The target is a DUF2017 family protein from an Acidimicrobiia bacterium: MRRPFKSHREGISVRLSEIERQFLAGLPELLEAVDRAPDDPAHARLHVEAYPDDPEAQRDMTEYSGSQLAEARDADRQRFLASLDRPVLDREEAQAWLTVLGDARLALAARLGITEPGWETANEEDPERITLGFLSFLQDQLVDVLMDQL

The starting binder is a nanobody, numbered sequentially along its chain: EVQLQASGGGFVQPGGSLRLSCAASGYSSLFYAIGWFRQAPGKEREFVSAINLGSSGTTYYADSVKGRFTISRDNSKNTVYLQMNSLRAEDTATYYCAPLFAGFDRGSPRGYRYWGQGTQVTVSS

Backbone model:
């Protein structure tokens, strides 16, 4: 079994295939498309409302925090892309990877209608489920290495 | 290295038929669909058709080719075909196939990778 992440003196070493890296390279563009598409089921999953029962308060919160949240998302995505070909991630890069992997997993699951218990084991040979499994595996492995370094 | 190579192009008269093949030097379980695009000189790459690689096998077509083109897949050979009937002069282009990763728009070339050289289709009287 190949380990995609290992502890390293200067951070976290990364071992991914060329195909796996090419898939990951597309994730920021995928997430940007979700951000621009309010009708996308993934949009609601990534843009959780603070005041779902008070539309006026929700509009105020969105106006106050919206540009800061968008800038933070862009910064994480840019850091992820810039570090994709690096053999070793520093802590800030590893945290950006966790954010992008987590967001991509939620977005893909929402688009595929995966919200029910037991779905993850049904028809695991379909490409969309294999892709979600890959994202979950990377996320879990990166979390494990980061926790071991604490 | 993975590339999907299109073949089967040629010269044909209007109203004629051609069958294109898309063969891979390798496949990945991360590929969600195979798509066909075409590009005429001086124009952008245009979506033609796509087929999902999962159990559903759902097919998609650009409006300009619906009813004339049929995409299909032979799982035993890892090959995707594009049957093109009732060809028109406007169908003249280089045809490309490529895999699509999950989560990307089938109609946009941006989510496709590993483009091959393509195969020329020329429809002329």
């Amino acid at each position: 079994m190949r380990r995609p992440f290992k502890s390293h003196r200067e951070g976290i070493s990364v071992r991914l295939s060329e195909i796996e890296r090419q898939f990951l390279a597309g994730l920021p563009e995928l997430l940007e498309a979700v951000d621009r598409a309010p009708d996308d089921p993934a949009h609601a999953r990534l843009h959780v409302e603070a005041y779902p029962d008070d539309p006026e308060a929700q509009r105020d919160m969105t106006e106050y925090s919206g540009s800061q949240l968008a800038e933070a998302r862009d910064a994480d995505r840019q850091r992820f892309l810039a570090s994709l070909d690096r053999p070793v991630l520093d802590r800030e890069e590893a945290q950006a990877w966790l954010t992008v992997l987590g967001d991509a997993r939620l977005a893909l699951a929402a688009r595929l209608g995966i919200t029910e218990p037991g779905w993850e084991t049904a028809n695991e040979e379909d490409p969309e489920r294999i892709t979600l499994g890959f994202l979950s595996f990377l996320q879990d492995q990166l979390v494990d290495v980061l926790m071991d370094q604490l | 290295e993975v590339q999907l190579q299109a073949s089967g192009g040629g010269f044909v008269q209007p109203g004629g038929s051609l069958r294109l093949s898309c063969a891979a030097s390798g496949y990945s379980s991360l590929f969600y669909a195979i798509g066909w695009f075409r590009q005429a000189p001086g124009k952008e790459r245009e979506f033609v058709s796509a087929i999902n690689l999962g159990s559903s096998g759902t097919t998609y077509y650009a409006d300009s080719v619906k009813g004339r083109f049929t995409i299909s897949r032979d799982n035993s050979k890892n090959t995707v075909y594009l049957q093109m009937n009732s060809l028109r002069a406007e169908d003249t282009a280089t045809y490309y196939c490529a895999p699509l990763f999950a989560g990307f728009d089938r109609g946009s070339p941006r989510g496709y990778r590993y483009w091959g050289q393509g195969t020329q289709v020329t429809v002329s009287s």

All structures and binding effects described here are computed predictions, not experimental measurements.

## F101K

The first mutant changes the binder's F101, a CDR3 residue that rests against the target's I19, Q22 and F23. According to the prediction, F101K makes the binder far worse at holding the target. No reliable bound arrangement emerges, probably because a charged lysine is a poor replacement for a ring on this largely nonpolar patch.

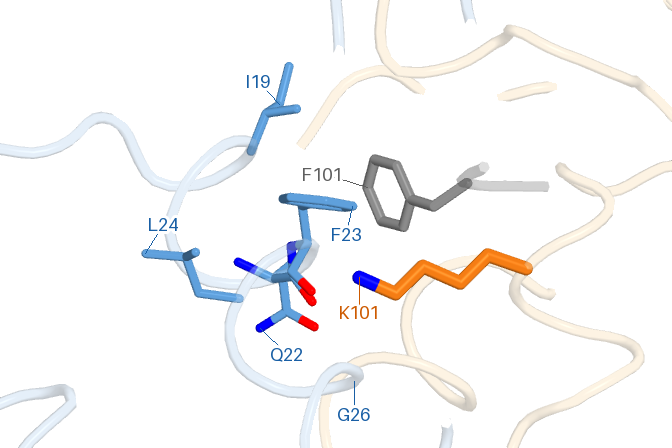
F101K overlaid on the starting pose, with the old side chain in gray, the new one in orange and target residues, including I19, Q22 and F23, in blue. The close-ups each come from a single predicted structure, whose polar contacts are dashed; the text goes by what most predictions agree on, which may be fewer bonds.

## S28Y, F101L and G103E

In CDR1, S28 touches target I19. In CDR3, F101 covers the patch around target F23, and the backbone of G103 hydrogen-bonds to target R111. Together, S28Y, F101L and G103E are predicted to be detrimental to binding relative to the parent, the best design so far.

The binder docks differently, with L101 against target L98, while Y28 and E103 only graze target R45 and L150, respectively. No single substitution can be blamed.

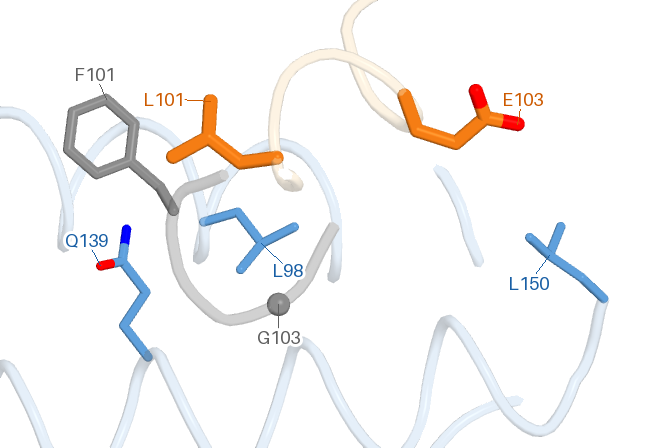
F101L and G103E near target L98, Q139 and L150, with the parent overlaid on the mutant's pose.

## S28V

This mutant changes only S28, the serine beside target I19. Our model suggests that S28V greatly hinders recognition of the target. Valine still touches I19, and binder L30 even gains a contact with target T131, so the contacts do not explain the loss.

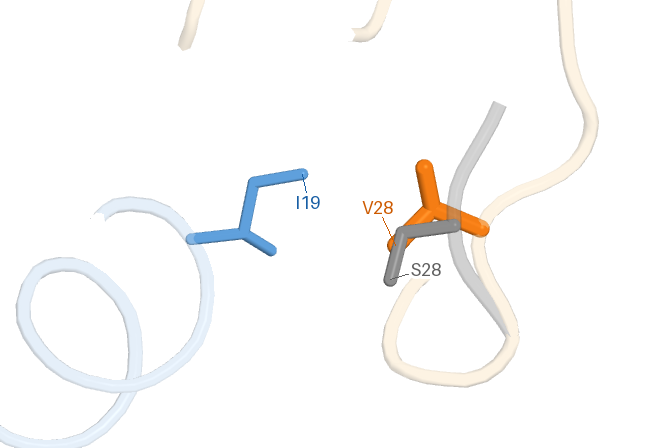
S28V beside target I19.

## G54F

G54, in CDR2, just brushes target D126 and P127. In terms of predicted binding, G54F makes the binder far inferior to the parent. The mutant cannot be placed with confidence. There may be no room for a ring here, or the loop may need glycine's flexibility.

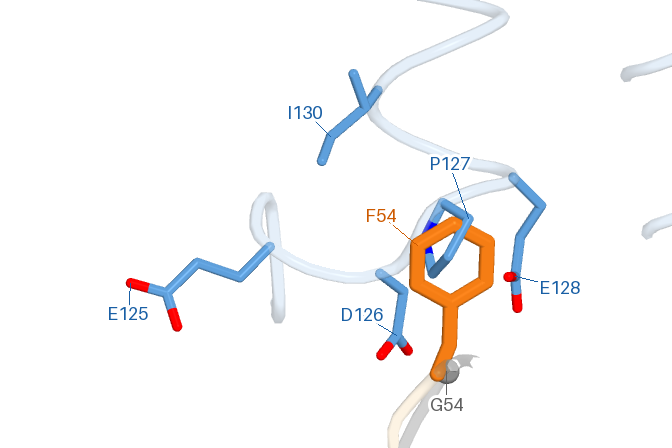
G54F overlaid on the parent's pose, near target D126, P127 and E128.

## S29G, S55E and R113G

S29 in CDR1 lies against target I130, S55 in CDR2 hydrogen-bonds to target D126, and R113 in CDR3 hydrogen-bonds to target Q22. Carrying S29G, S55E and R113G, the binder is expected to bind far worse than the parent.

No convincing complex forms. The glycines remove contacting side chains, and the glutamate would bring a negative charge close to the acidic D126. Any of these could contribute.

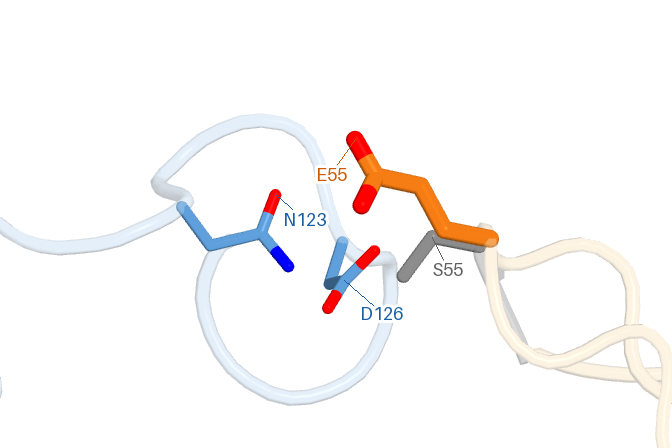
S55E overlaid on the parent's pose, near target N123 and D126.

## Y32F, F101I and Y114L

CDR1's Y32 touches target P127 and E128, and F101 sits on target I19, Q22 and F23. CDR3's Y114 hydrogen-bonds to target E18 and leans on Q22. The form with Y32F, F101I and Y114L is modelled to grip the target less tightly.

F32 keeps only P127, I101 loses I19, and L114 merely skims I19. Elsewhere, binder L30 and F31 reach I19 and binder R106 forms a salt bridge with target E128, but CDR3 residues 102 to 104 give up contacts with target T131, R111 and G26. The losses seem to outweigh the gains, though the substitutions cannot be judged separately.

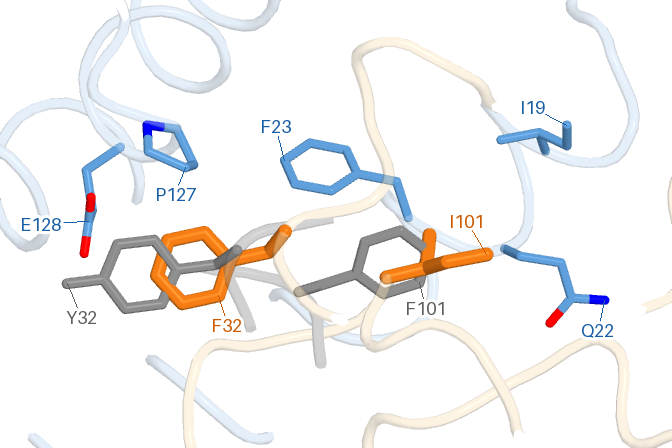
F101I and Y32F with target I19, Q22, F23, P127 and E128.

## L30V

L30, in CDR1, nestles among target E20, F23 and F134. The prediction is that L30V leaves the binder much worse at holding the target. It yields no dependable pose. Valine is also nonpolar, but it is shorter and branches closer to the backbone, so it may fail to reach the target's rings.

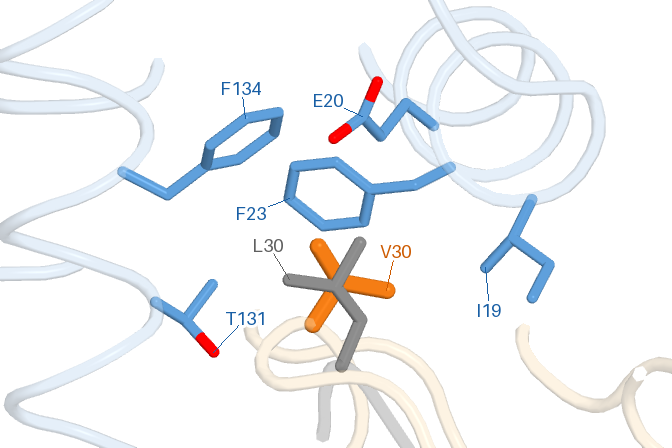
L30V with target E20, F23 and F134.

## F101Y

This substitution adds a hydroxyl to the binder ring lying on target I19, Q22 and F23. Relative to the parent, F101Y is predicted to be strongly detrimental to binding.

Tyrosine keeps I19 and F23 and hydrogen-bonds to the I19 backbone, but no longer rests on Q22. Binder A102 loses target T131, and binder R110 comes near the like-charged target R36. Accommodating the hydroxyl may disturb the loop more than the new bond repays.

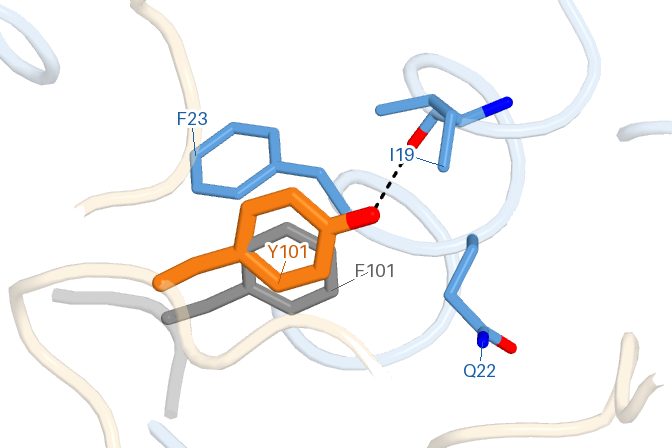
F101Y with target I19, Q22 and F23.

## R110H

R110, in CDR3, lies against target E29 and forms a salt bridge with it. Our model suggests that R110H enhances recognition of the target, and this mutant becomes the parent.

The histidine settles on target G26 and the binder shifts. Its F31 and P99 now meet target I19 and Q22, respectively, and A102 moves from target T131 to P127. Meanwhile, S28 leaves target I19 and Y32 leaves target E128. The benefit may come from this overall reseating more than from histidine's own contact.

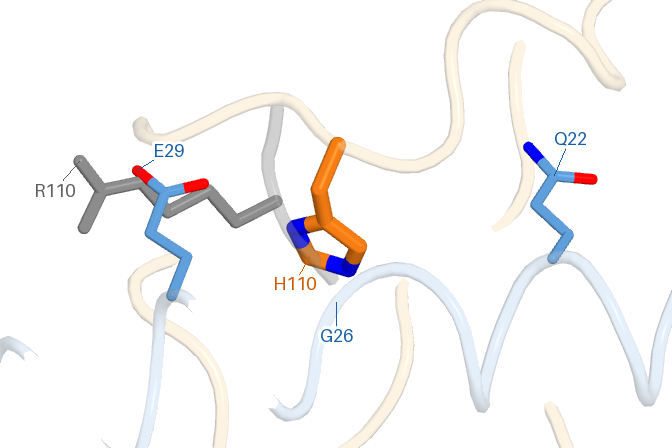
R110H near target Q22, G26 and E29, with the earlier binder overlaid on the mutant's pose.

## G103F

Binder G103 has no side chain and hydrogen-bonds to target R111 through its backbone. For binding, G103F is computed to be inferior to the parent.

The new ring lies among target L108, R111, L112, E128 and T131, and binder R113 picks up target A25. However, the backbone bond disappears and binder H110 loses target G26. In this setting, the added packing apparently does not cover those costs.

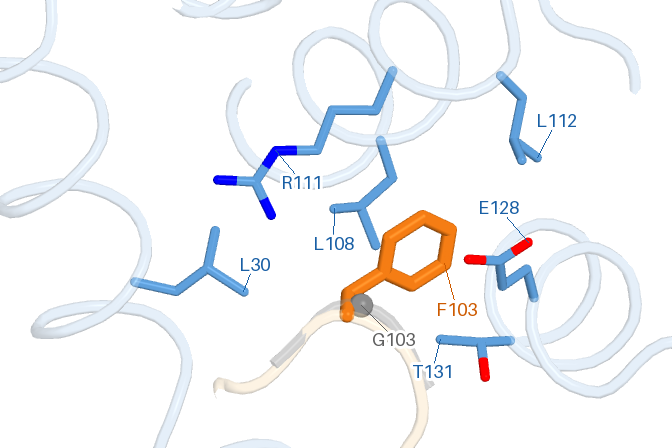
G103F among target L108, R111, L112, E128 and T131.

## S29W, F31Y and G103F

In CDR1, S29 touches target I130 and F31 touches target I19, while CDR3's G103 has its backbone bond to target R111. Carrying S29W, F31Y and G103F, the binder is predicted to bind better than the parent, and all three are carried forward alongside H110.

W29 only grazes I130, Y31 stays on I19, and F103 lies against target L108, L112, E128 and T131. Since G103F alone is a setback, one or both CDR1 substitutions make the difference, though their contacts do not show how. A substitution that fails alone can still belong to a better combination.

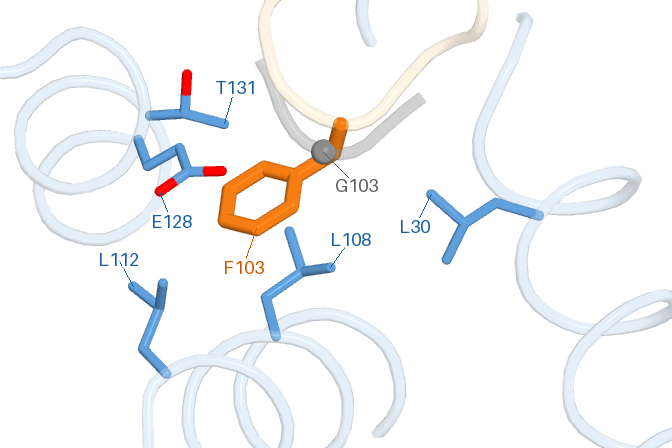
G103F in the triple mutant, among target L108, L112, E128 and T131.

## R113L

In the new parent, R113 forms a salt bridge with target D85, hydrogen-bonds to the backbone of target L81 and touches target L84. The R113L form is expected to grip the target far less tightly.

Leucine lies on target Q22 and A25 instead. Binder W29 gains target F134, but binder E1 loses its contact with target S17 and its hydrogen bond to target E18, and Y114 loses target R21. The likely problem is that leucine can replace neither arginine's charge nor its hydrogen bonding.

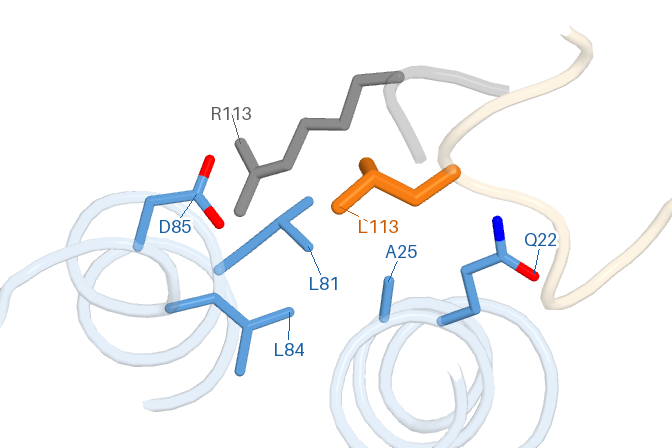
R113L with target Q22, A25, L81, L84 and D85.

## F101I

Binder F101 still covers target I19, Q22 and F23, and this time isoleucine is introduced alone. According to the model, F101I makes the binder far worse at holding the target. No trustworthy pose results. Nonpolar character alone seems insufficient, and together with F101Y this suggests that the patch prefers a flat ring without a polar tip.

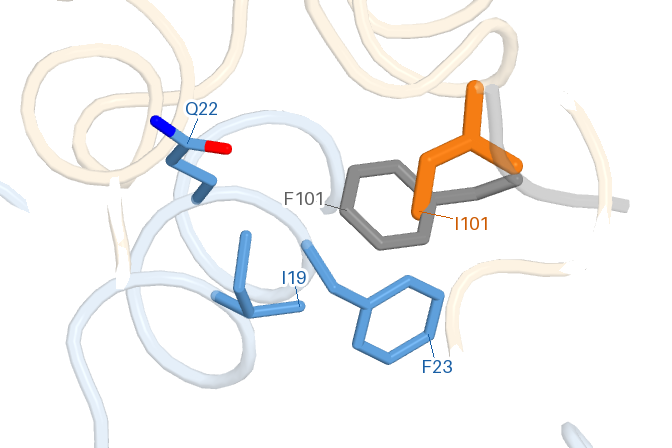
F101I overlaid on the parent's pose, with target I19, Q22 and F23.

## A102Y

A102, in CDR3, sets its methyl group against target P127 and E128. A102Y is predicted to be highly detrimental to binding compared with the parent. Tyrosine touches the same residues, so the contacts offer no explanation, although its bulk may strain the loop.

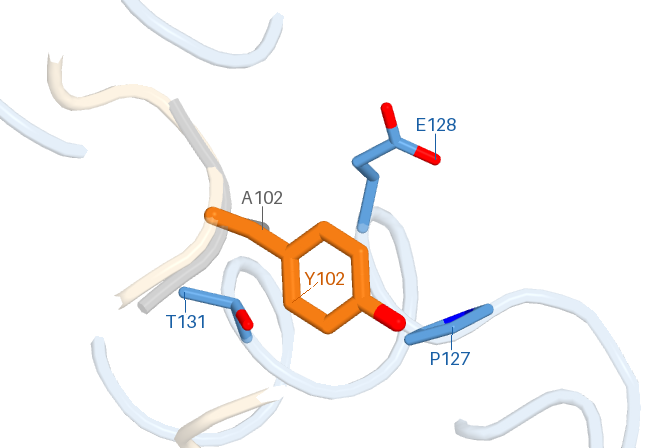
A102Y with target P127, E128 and T131.

## H110R

Binder H110 rests on target G26 and hydrogen-bonds to the backbone of target Q22, and this substitution restores the original arginine. Our model suggests that H110R improves recognition of the target, making this mutant the parent.

Arginine only brushes target E29, without its former salt bridge. The binder's framework residue E1 no longer presses close to the like-charged target E18, which may ease some repulsion. With the swap favored once in each direction, the preference here appears to depend on the surrounding sequence and pose.

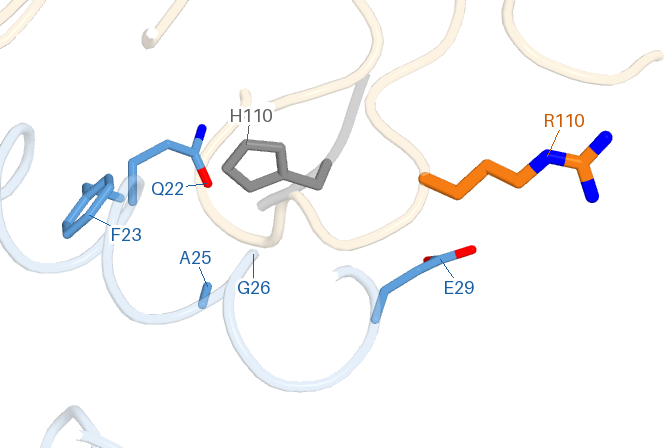
H110R with target Q22, G26 and E29.

## W29F

W29, in CDR1, makes only glancing contact with target I130. In terms of computed binding, W29F leaves the binder far inferior to the parent. The model cannot settle on a complex. So light a contact does not account for this, and tryptophan may instead help shape the loop in this version of the binder.

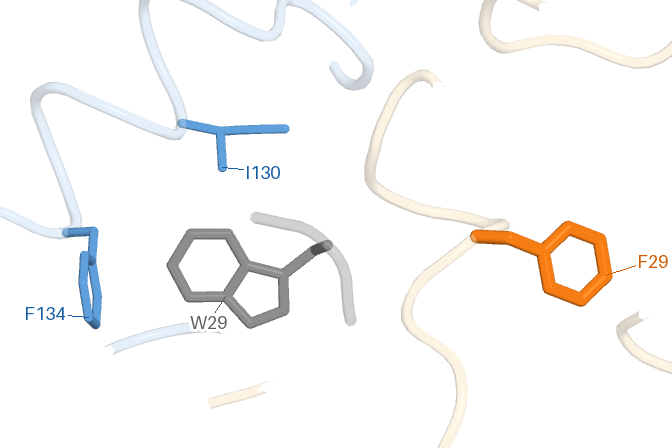
W29F overlaid on the parent's pose, near target I130 and F134.

## The resulting design

The best design overall is the H110R mutant, which differs from the start by S29W, F31Y and G103F. It is predicted to bind far better than the starting nanobody, and its interface is modelled with confidence.

Its sequence is: EVQLQASGGGFVQPGGSLRLSCAASGYSWLYYAIGWFRQAPGKEREFVSAINLGSSGTTYYADSVKGRFTISRDNSKNTVYLQMNSLRAEDTATYYCAPLFAFFDRGSPRGYRYWGQGTQVTVSS

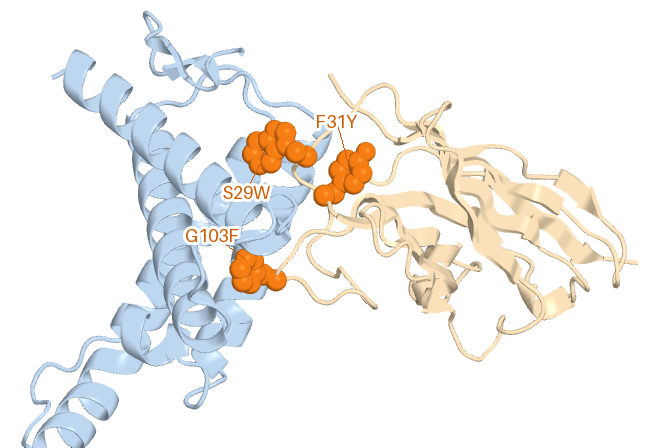
The whole complex, with the target in pale blue, the binder in pale orange and the S29W, F31Y and G103F side chains as orange spheres.

## What this target wants

The predictions favor closely fitting nonpolar side chains around target I19 and F23, specifically leucine at binder position 30 and phenylalanine at 101. Binder Y31 also covers I19, and F104 extends the packing across target F23, G26, L27 and L30. Phenylalanine at binder position 103 reaches target L108 and L112, but is favored only in the company of W29 and Y31.

On the polar side, the models favor arginine at binder position 113, paired with target D85, next to Y114, which hydrogen-bonds to target Q22 and D85. Binder position 110 depends on context, with arginine preferred over histidine in the final sequence.

The predictions argue against large rings at binder positions 54 and 102, valine at 28 or 30, leucine at 113, and every replacement tried for F101. Even W29F, a modest change with little direct contact, is expected to cost a great deal of binding.